The starting design is an antibody Fv directed at a PRC-barrel domain protein from Methanobrevibacter cuticularis. Every structure and outcome here is a model's prediction, untested by experiment.

Target sequence: MKVTDLIGMVVVDKNGESVGTVNDVDIDENSGSIKEVDLNLNQKIFSDERGVIEFDQIEDISYAVLLNAILDLE

Starting design: VH: QVQLQQSGPELVKPGVSVKISCKASGYTFTKYMMYWVKQRPGQGLEWIGWISPRSGKTKYNEKFKGKATLTADTSSSTASMQLSSLTSEDSAVYFCARTINYALGYWGQGTSVTVSS VL: DIVLTQSPASLAVSLGQRATISCRASESLDGEVGSNLNWYQQKPGQPPKLLIYRASRLASGIPARFSGSGSRTDFTLTINPVEADDVATYYCQQKMYGTITFGSGTKLEIK

Predicted complex (target, then binder):
Amino acid sequence: MKVTDLIGMVVVDKNGESVGTVNDVDIDENSGSIKEVDLNLNQKIFSDERGVIEFDQIEDISYAVLLNAILDLE
Amino acid sequence: QVQLQQSGPELVKPGVSVKISCKASGYTFTKYMMYWVKQRPGQGLEWIGWISPRSGKTKYNEKFKGKATLTADTSSSTASMQLSSLTSEDSAVYFCARTINYALGYWGQGTSVTVSS
Amino acid sequence: DIVLTQSPASLAVSLGQRATISCRASESLDGEVGSNLNWYQQKPGQPPKLLIYRASRLASGIPARFSGSGSRTDFTLTINPVEADDVATYYCQQKMYGTITFGSGTKLEIK
């Protein structure tokens, strides 16, 4: 999967909510691994426009980016 | 395997409070919200609210604000609902439930609350 | 507040026939990852059992004779063929943006 395929994907938490979309990825320049994922947050759920998750919060990438827990930002 | 074990039936007088517990097992309690649903005898299902055990954040159906109070104890993996100022309208079976694949796929066995006149 | 209107309130169907239950929402249930409507079966003395999620996706362990369809505001649960074990009450349910509404229920009986 290319990073450009990830951008704009819907993010779904363990509550099954569409919590946002992928805005960008932050790479650890030393390891070349994805470190963090920036989100455009769903304004029907969250007051903030942007959020950040750690890459290890992602359980699977299939029809959407599936998180391994509920997204509890506020 | 996921299990939600609810506390036993309650027979109470009007005006008092009751607390219903829901003990979760077979999954990481803090990773999922807990939902609460009311069902009066012979009636349909009515959403009460949810709680995030991780943050303690809650959301209530407006109808139940002031009636129901949701809490969660992460050390015991137990969600609880307190019903205050009980009336005959509060006589019902109360369920806790958790999501699977978006929808409420795991349900407790239900706790019957009977408010005697 | 999203209102779900279920019809009919009760339904009697012969064994082996098709049962069709309707659910109409007061506003669109379209979502980014599918329709935000679920279907449950409930037998007396038991908690609800999930049948269909996201309008058309069959829950694990549910027989393929249960199916769901629809989008936006109009949704249908179909049971084909109806078996004796299907005597129950059926509820539609929406779960959008942190809130939940249930339909009023449809009782299915064998005639």
């Amino acid at each position: 999967m290319k990073v450009t395929d990830l951008i704009g994907m819907v993010v779904v938490d363990k509550n099954g909510e569409s919590v946002g979309t992928v805005n960008d990825v932050d790479i650890d320049e030393n390891s070349g691994s994805i470190k963090e994922v920036d989100l455009n947050l769903n304004q029907k759920i969250f007051s903030d426009e942007r959020g950040v998750i750690e890459f290890d919060q992602i359980e699977d990438i299939s029809y959407a980016v599936l998180l391994n827990a509920i997204l509890d930002l506020e | 395997q996921v299990q939600l074990q609810q506390s036993g039936p309650e027979l109470v007088k009007p005006g008092v409070s009751v607390k219903i517990s829901c003990k979760a097992s077979g999954y990481t309690f803090t990773k999922y919200m807990m939902y609460w649903v009311k069902q009066r005898p012979g009636q349909g299902l009515e959403w009460i609210g949810w709680i995030s055990p991780r943050s303690g954040k809650t959301k209530y159906n407006e109808k139940f604000k002031g009636k129901a109070t949701l809490t969660a104890d992460t050390s015991s993996s137990t969600a609880s609902m307190q019903l205050s100022s009980l009336t005959s309208e509060d006589s019902a079976v109360y369920f806790c439930a958790r999501t699977i694949n978006y929808a409420l796929g795991y349900w407790g066995q239900g706790t019957s609350v009977t408010v005697s006149s | 507040d999203i209102v779900l209107t279920q019809s009919p309130a009760s339904l009697a169907v012969s064994l082996g026939q098709r049962a069709t239950i309707s659910c109409r929402a007061s506003e669109s249930l379209d979502g980014e990852v599918g329709s935000n409507l679920n279907w449950y079966q409930q037998k007396p003395g038991q908690p609800p059992k999930l049948l269909i999620y996201r309008a058309s996706r069959l829950a694990s362990g549910i027989p393929a004779r249960f199916s769901g369809s629809g989008s936006r505001t109009d949704f249908t649960l179909t049971i084909n063929p109806v078996e004796a074990d299907d005597v129950a009450t059926y509820y539609c349910q929406q779960k959008m943006y942190g809130t939940i509404t249930f339909g009023s229920g449809t009782k299915l009986e064998i005639k």

Binder residues carry H: for the heavy chain or L: for the light chain, and target residues have no prefix. Numbering is sequential along each chain, rather than following an antibody scheme.

The Fv sits mostly on target loops. At the K14–S18 loop, H:Y32 lies against K14 and H:Y102 against G16, while H:Y35 hydrogen-bonds to N15. H:T99, L:K95 and L:R54 hydrogen-bond to the backbone of K14, N15 and G16 respectively, and L:K95 also forms a salt bridge with E17.

Near the target's C-terminus, H:K31 touches A69 and pairs backbone to backbone with I70, H:M33 rests on I70, and H:S52 and H:S55 hydrogen-bond to D72. From the light chain, L:E32 meets V10 and S18, L:V33 meets V12 and Y63, and L:Y97 meets K44 and I45. Each design is built on and compared with the incumbent, the best so far, which is initially the starting design.

Design 1 combines H:Y32W, H:Y102H and L:E32V, which together are predicted to be strongly detrimental to binding. The model cannot place this variant reliably. The substitutions enlarge the CDR-H1 ring beside K14, shrink the CDR-H3 ring over G16, and remove the CDR-L1 carboxylate that hydrogen-bonds to S18. Any of these could spoil the fit, and their effects cannot be separated.

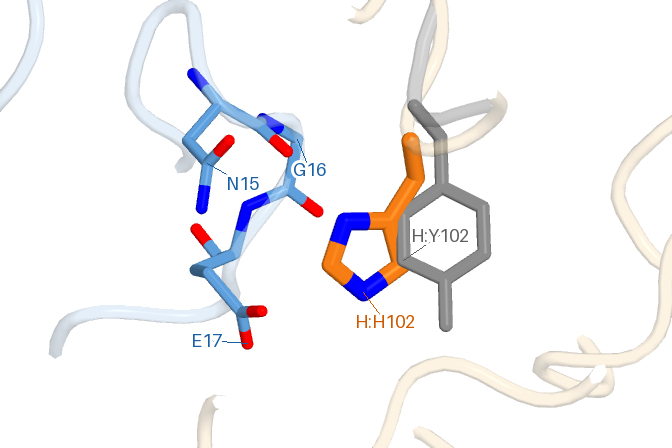
H:Y102H overlaid on the earlier pose near N15, G16 and E17, with the old side chain gray, the new one orange and target residues blue. Here and below, any dashes link polar atoms that lie close in one sampled model; the discussion ignores those that don't recur across predictions.

Design 2 carries H:K31S, H:Y35D and L:E32I. Due to this set, the predicted interaction is severely undermined, and no dependable pose emerges. Serine could in principle keep the backbone bond to I70, but offers less surface to A69. Aspartate may be too short to reach N15 as H:Y35 does, and an isoleucine side chain cannot hydrogen-bond to S18.

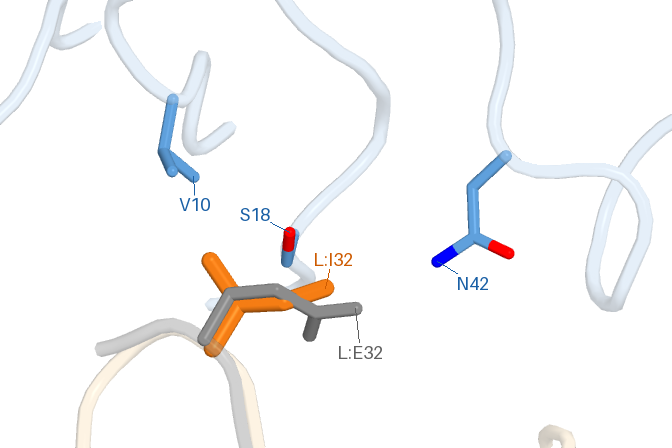
L:E32I overlaid on the earlier pose near V10, S18 and N42.

Design 3, H:R54W, leaves the binder's modelled hold on the target much looser than the incumbent's. The CDR-H2 arginine only grazes I70 and D72, yet with tryptophan the pose becomes uncertain. A flexible, positive side chain plausibly suits the neighborhood of acidic D72 better than a bulky neutral ring.

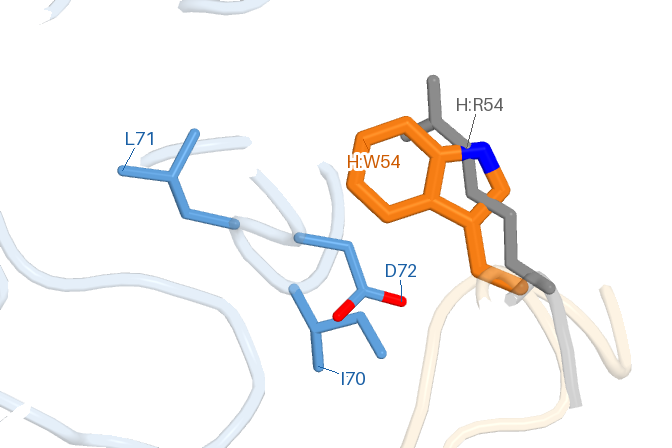
H:R54W overlaid on the earlier pose near I70, L71 and D72.

In design 4, H:K57F with L:R54Y is predicted to be very harmful to binding. H:K57 sits at the fringe of D72 and E74, and L:R54, in CDR-L2, bonds to the G16 backbone. With aromatic rings in their place, the model finds no convincing arrangement. Losing positive charge near an acidic patch may contribute, but neither substitution is isolated.

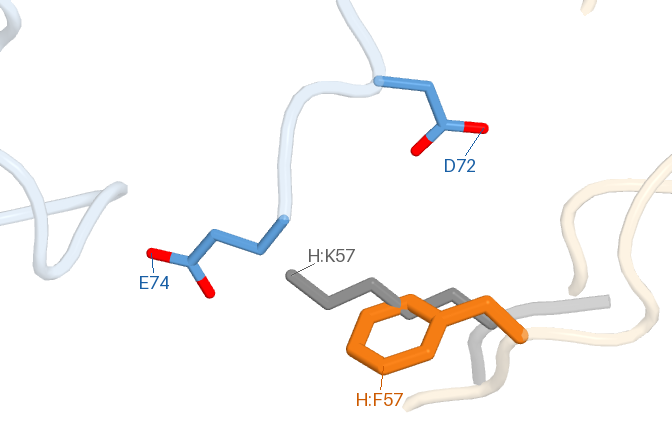
H:K57F overlaid on the earlier pose near D72 and E74.

Design 5 introduces L:G98Y, and the predicted interaction is essentially undisturbed. The CDR-L3 glycine only brushes E17. Tyrosine hydrogen-bonds to D13, lies against N15, E17 and I45, and bonds to E17 through its backbone. There is evidently room for a ring, but the added contacts bring no clear gain, so the incumbent stands.

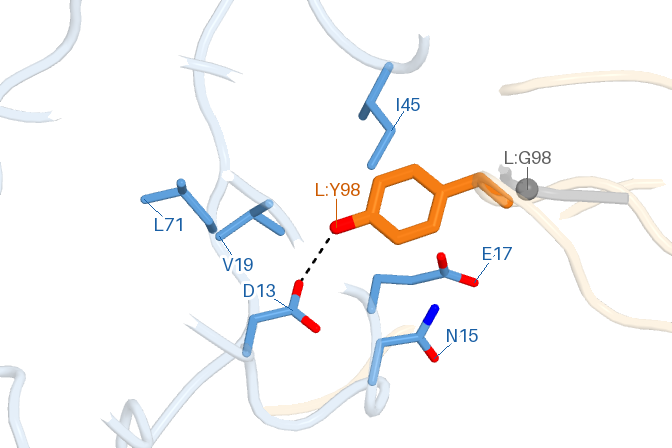
L:G98Y among D13, N15, E17, V19, I45 and L71.

Design 6, H:M33Y, leaves the predicted hold tighter. Methionine in this CDR-H1 position touches I70, whereas tyrosine reaches both I70 and N15. A broad, rigid ring probably fills the space between the two target segments better than a flexible chain. This design becomes the incumbent.

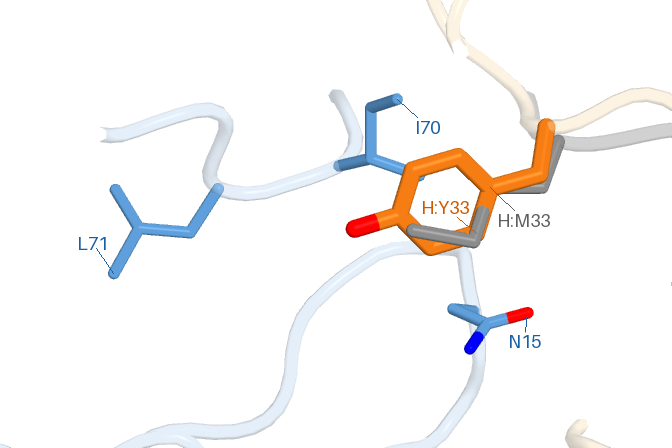
H:M33Y beside N15, I70 and L71.

Design 7 adds H:I100E in CDR-H3 and L:R57Y in CDR-L2, a pair predicted to be beneficial for binding. Neither position touches the target consistently, before or after. Elsewhere, L:R54 trades its bond to the G16 backbone for one to Y63, the L:G98 backbone bonds to E17, and the salt bridge between L:K95 and E17 is lost. These shifts do not readily explain the gain. Both substitutions are carried forward.

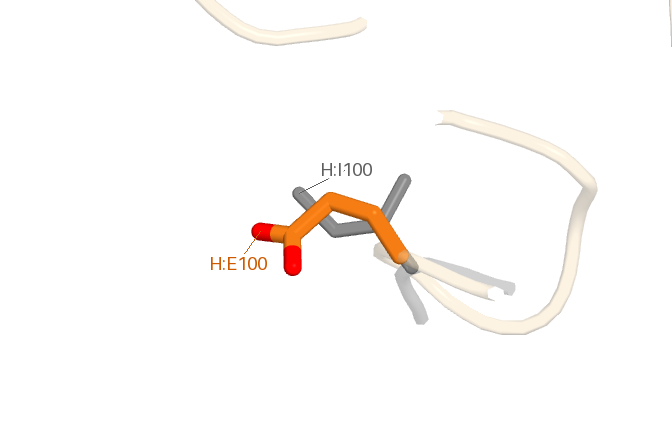
H:I100E, with no target residue close enough to be drawn.

Design 8 is L:V33G. Due to this substitution, the modelled interaction is badly weakened. The CDR-L1 valine nestles against Y63 and the strand residue V12, and without it no trustworthy pose is found. Glycine removes that hydrophobic contact and may also make the loop too flexible.

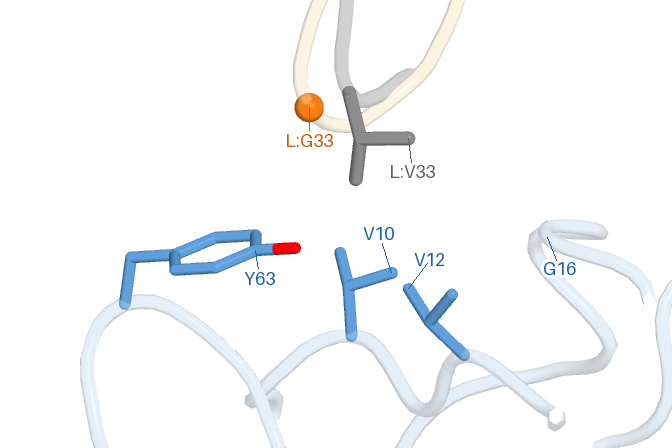
L:V33G near V10, V12, G16 and Y63.

Design 9, H:Y32D, leaves the predicted hold far looser. Aspartate keeps the contact with K14 and adds a salt bridge to it. However, K14 now lies close to the like-charged H:R98, and its backbone loses the hydrogen bond from H:T99. The new charge pair apparently cannot repay these changes and the loss of the ring.

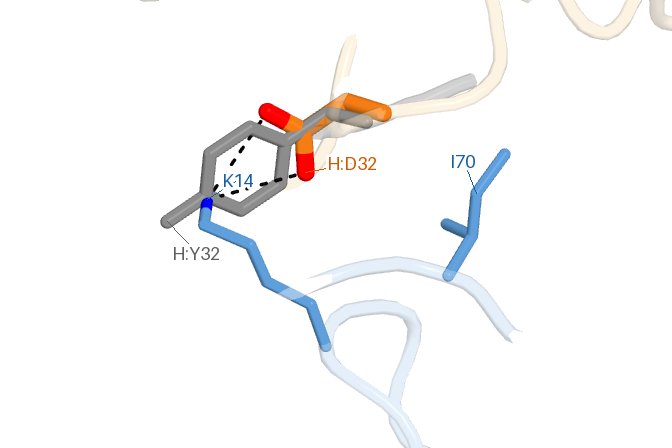
H:Y32D beside K14 and I70.

Design 10 joins H:K57Q and L:E32A, with an effect predicted to be strongly detrimental. In the incumbent, H:K57 just reaches D72 and L:E32 rests against S18. The variant loses both charges and cannot be positioned with confidence. Both sites also changed in earlier designs with poor predictions, but never alone, so their individual importance stays uncertain.

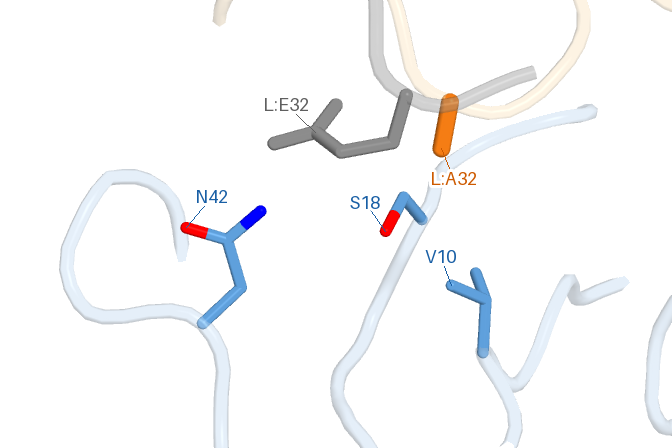
L:E32A overlaid on the earlier pose near V10, S18 and N42.

With L:G31D in design 11, the predicted interaction is reinforced. The CDR-L1 glycine has no lasting target contact, and aspartate only skims S18. Next door, L:E32 regains its hydrogen bond to S18. L:R54 returns from Y63 to the G16 backbone, while L:V33 leaves V12. The benefit may be indirect, with aspartate steadying the loop. This design is the new incumbent.

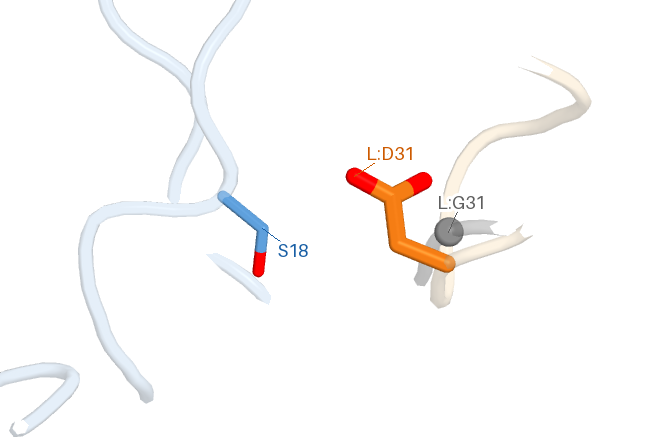
L:G31D beside S18.

Design 12 combines H:Y35M, H:Y102R and L:K95D, leaving the modelled hold much looser. No reliable pose results. H:Y35 and L:K95 both hydrogen-bond to N15 in the incumbent, and neither new side chain is a comparable donor. Aspartate also brings negative charge near E17, and arginine replaces the ring lying over V12 and G16. The cost cannot be assigned to any one change.

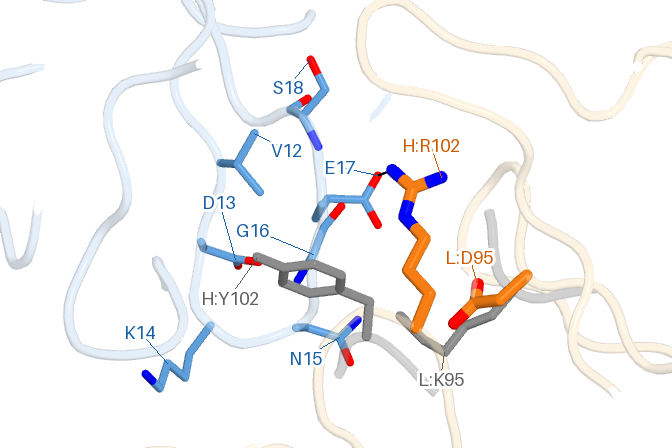
H:Y102R and L:K95D near the target stretch from V12 to S18.

Design 13 applies H:Y33V, which is predicted to be highly unfavorable for binding. Valine still touches N15 and I70. H:Y35 gains close contact with N15, and L:K95 recovers its salt bridge to E17. However, H:R54 loses its grip on D72, which in the incumbent includes a salt bridge and a bond to the target backbone. The smaller side chain may let the heavy chain settle differently, at the expense of CDR-H2.

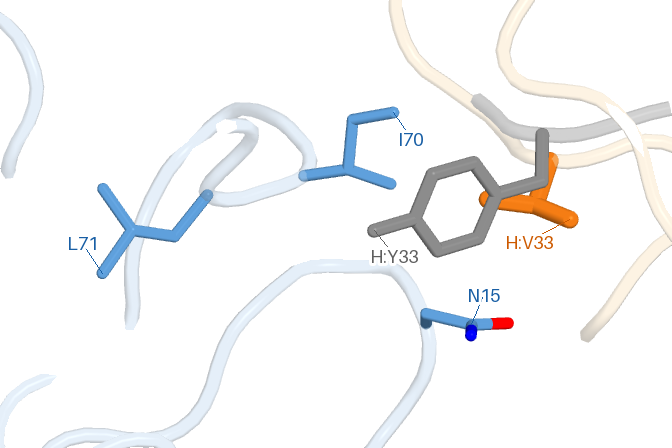
H:Y33V beside N15, I70 and L71.

Design 14 carries L:R54L and L:A59Q in CDR-L2 with L:I100T in CDR-L3. Due to these substitutions, the predicted interaction is strengthened. Leucine gives up the bond to G16, and none of the new residues stays in contact with the target. H:T99 now lies against N15 and L:V33 against E17 and S18, while H:K57 loses a bond to the L73 backbone and H:Y102 leaves V12. The source of the gain is unclear, but the arginine at L:54 is dispensable in this setting. All three pass into the incumbent.

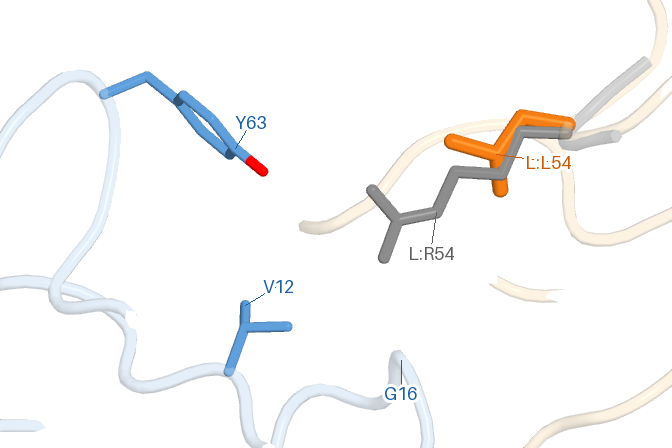
L:R54L near V12, G16 and Y63.

Design 15, with H:Y32I, H:Y102F and L:Y97H, leaves the predicted hold far looser. Isoleucine still meets K14, and histidine keeps the K44 contact and the backbone bond to E17. Phenylalanine covers G16 but lacks the hydroxyl with which H:Y102 now bonds to Y63. H:T99 switches its hydrogen bond from the K14 backbone to N15, L:V33 moves from E17 toward V12, and L:K95 loses its salt bridge. Lost polar contacts may explain the drop, though no substitution is tested alone.

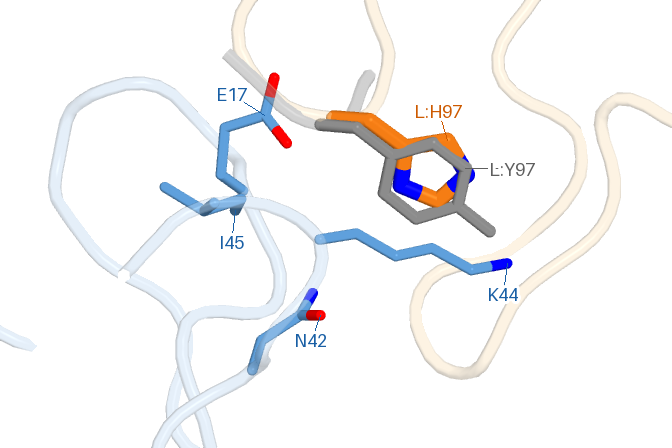
L:Y97H near E17, N42, K44 and I45.

In design 16, H:Y33L is predicted to be very detrimental to binding. Leucine retains contact with N15 and I70, while H:Y35 closes on N15 and H:Y102 on V12. The H:S55 backbone bond to D72 disappears, as do the E17 contact of L:V33 and the salt bridge from L:K95. Hydrophobicity alone seems unable to replace the tyrosine.

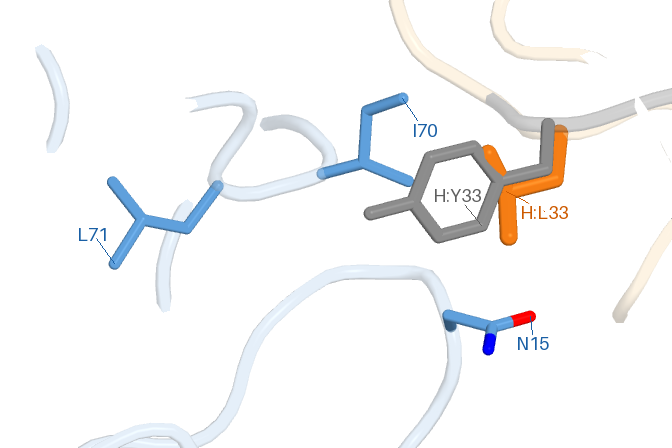
H:Y33L beside N15, I70 and L71.

Design 17 is H:Y33N, and the modelled interaction is sharply undermined. Asparagine also touches N15 and I70. H:Y102 gains V12 and H:S55 leans against D72, but the serine's backbone bond to D72 is again lost, and L:V33 leaves E17. Valine, leucine and asparagine all keep the tyrosine's partners while weakening a CDR-H2 link to D72, which suggests that the ring's size and shape help position the neighboring loop.

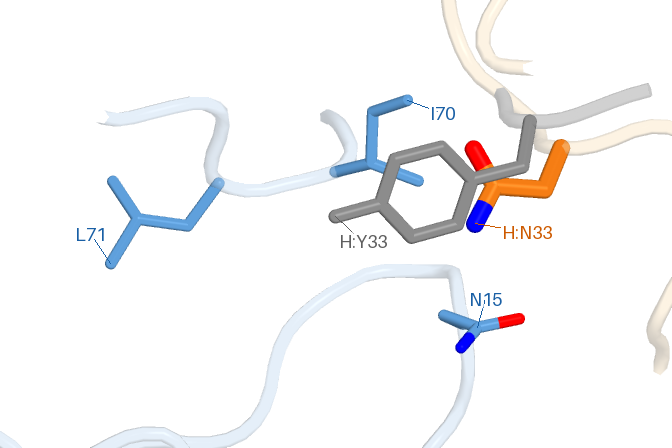
H:Y33N beside N15, I70 and L71.

The overall best is design 14, which has a confidently modelled interface and is predicted to bind far better than the starting design. It carries H:M33Y, H:I100E, L:G31D, L:R54L, L:R57Y, L:A59Q and L:I100T.

Final design: VH: QVQLQQSGPELVKPGVSVKISCKASGYTFTKYYMYWVKQRPGQGLEWIGWISPRSGKTKYNEKFKGKATLTADTSSSTASMQLSSLTSEDSAVYFCARTENYALGYWGQGTSVTVSS VL: DIVLTQSPASLAVSLGQRATISCRASESLDDEVGSNLNWYQQKPGQPPKLLIYLASYLQSGIPARFSGSGSRTDFTLTINPVEADDVATYYCQQKMYGTTTFGSGTKLEIK

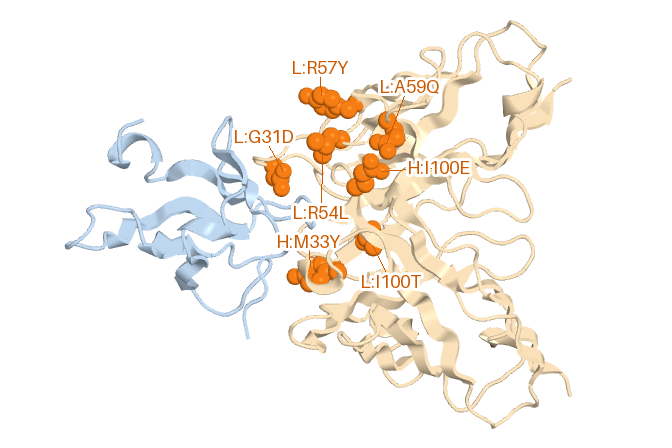
The whole final complex, with the target pale blue, the binder pale orange and the side chains that differ from the start as orange spheres.

The predictions favor a binder that holds the K14–S18 loop and the A69–E74 segment together. The clearest preference is for tyrosine at H:33, spanning N15 and I70, over methionine and especially over smaller side chains. Around the loop, they favor tyrosine at H:32 against K14 and hydrogen bonding from H:Y35, H:T99 and L:K95, with the lysine also pairing with E17. H:Y102 covers G16 and bonds to Y63, and L:Y97 meets K44. Support for most of these residues comes from the modelled contacts and combined substitutions, so it is less certain.

At the other segment, the predictions favor the backbone pairing of H:K31 with I70, and the small hydroxyl side chains of H:S52 and H:S55 with positive H:R54 around D72. In CDR-L1 they favor aspartate at L:31 and valine at L:33 and, more tentatively, glutamate at L:32. They disfavor tryptophan at H:54, aspartate at H:32 and glycine at L:33. An added contact or salt bridge is no assurance of a predicted gain, and a substitution is best judged by what it does to the whole interface.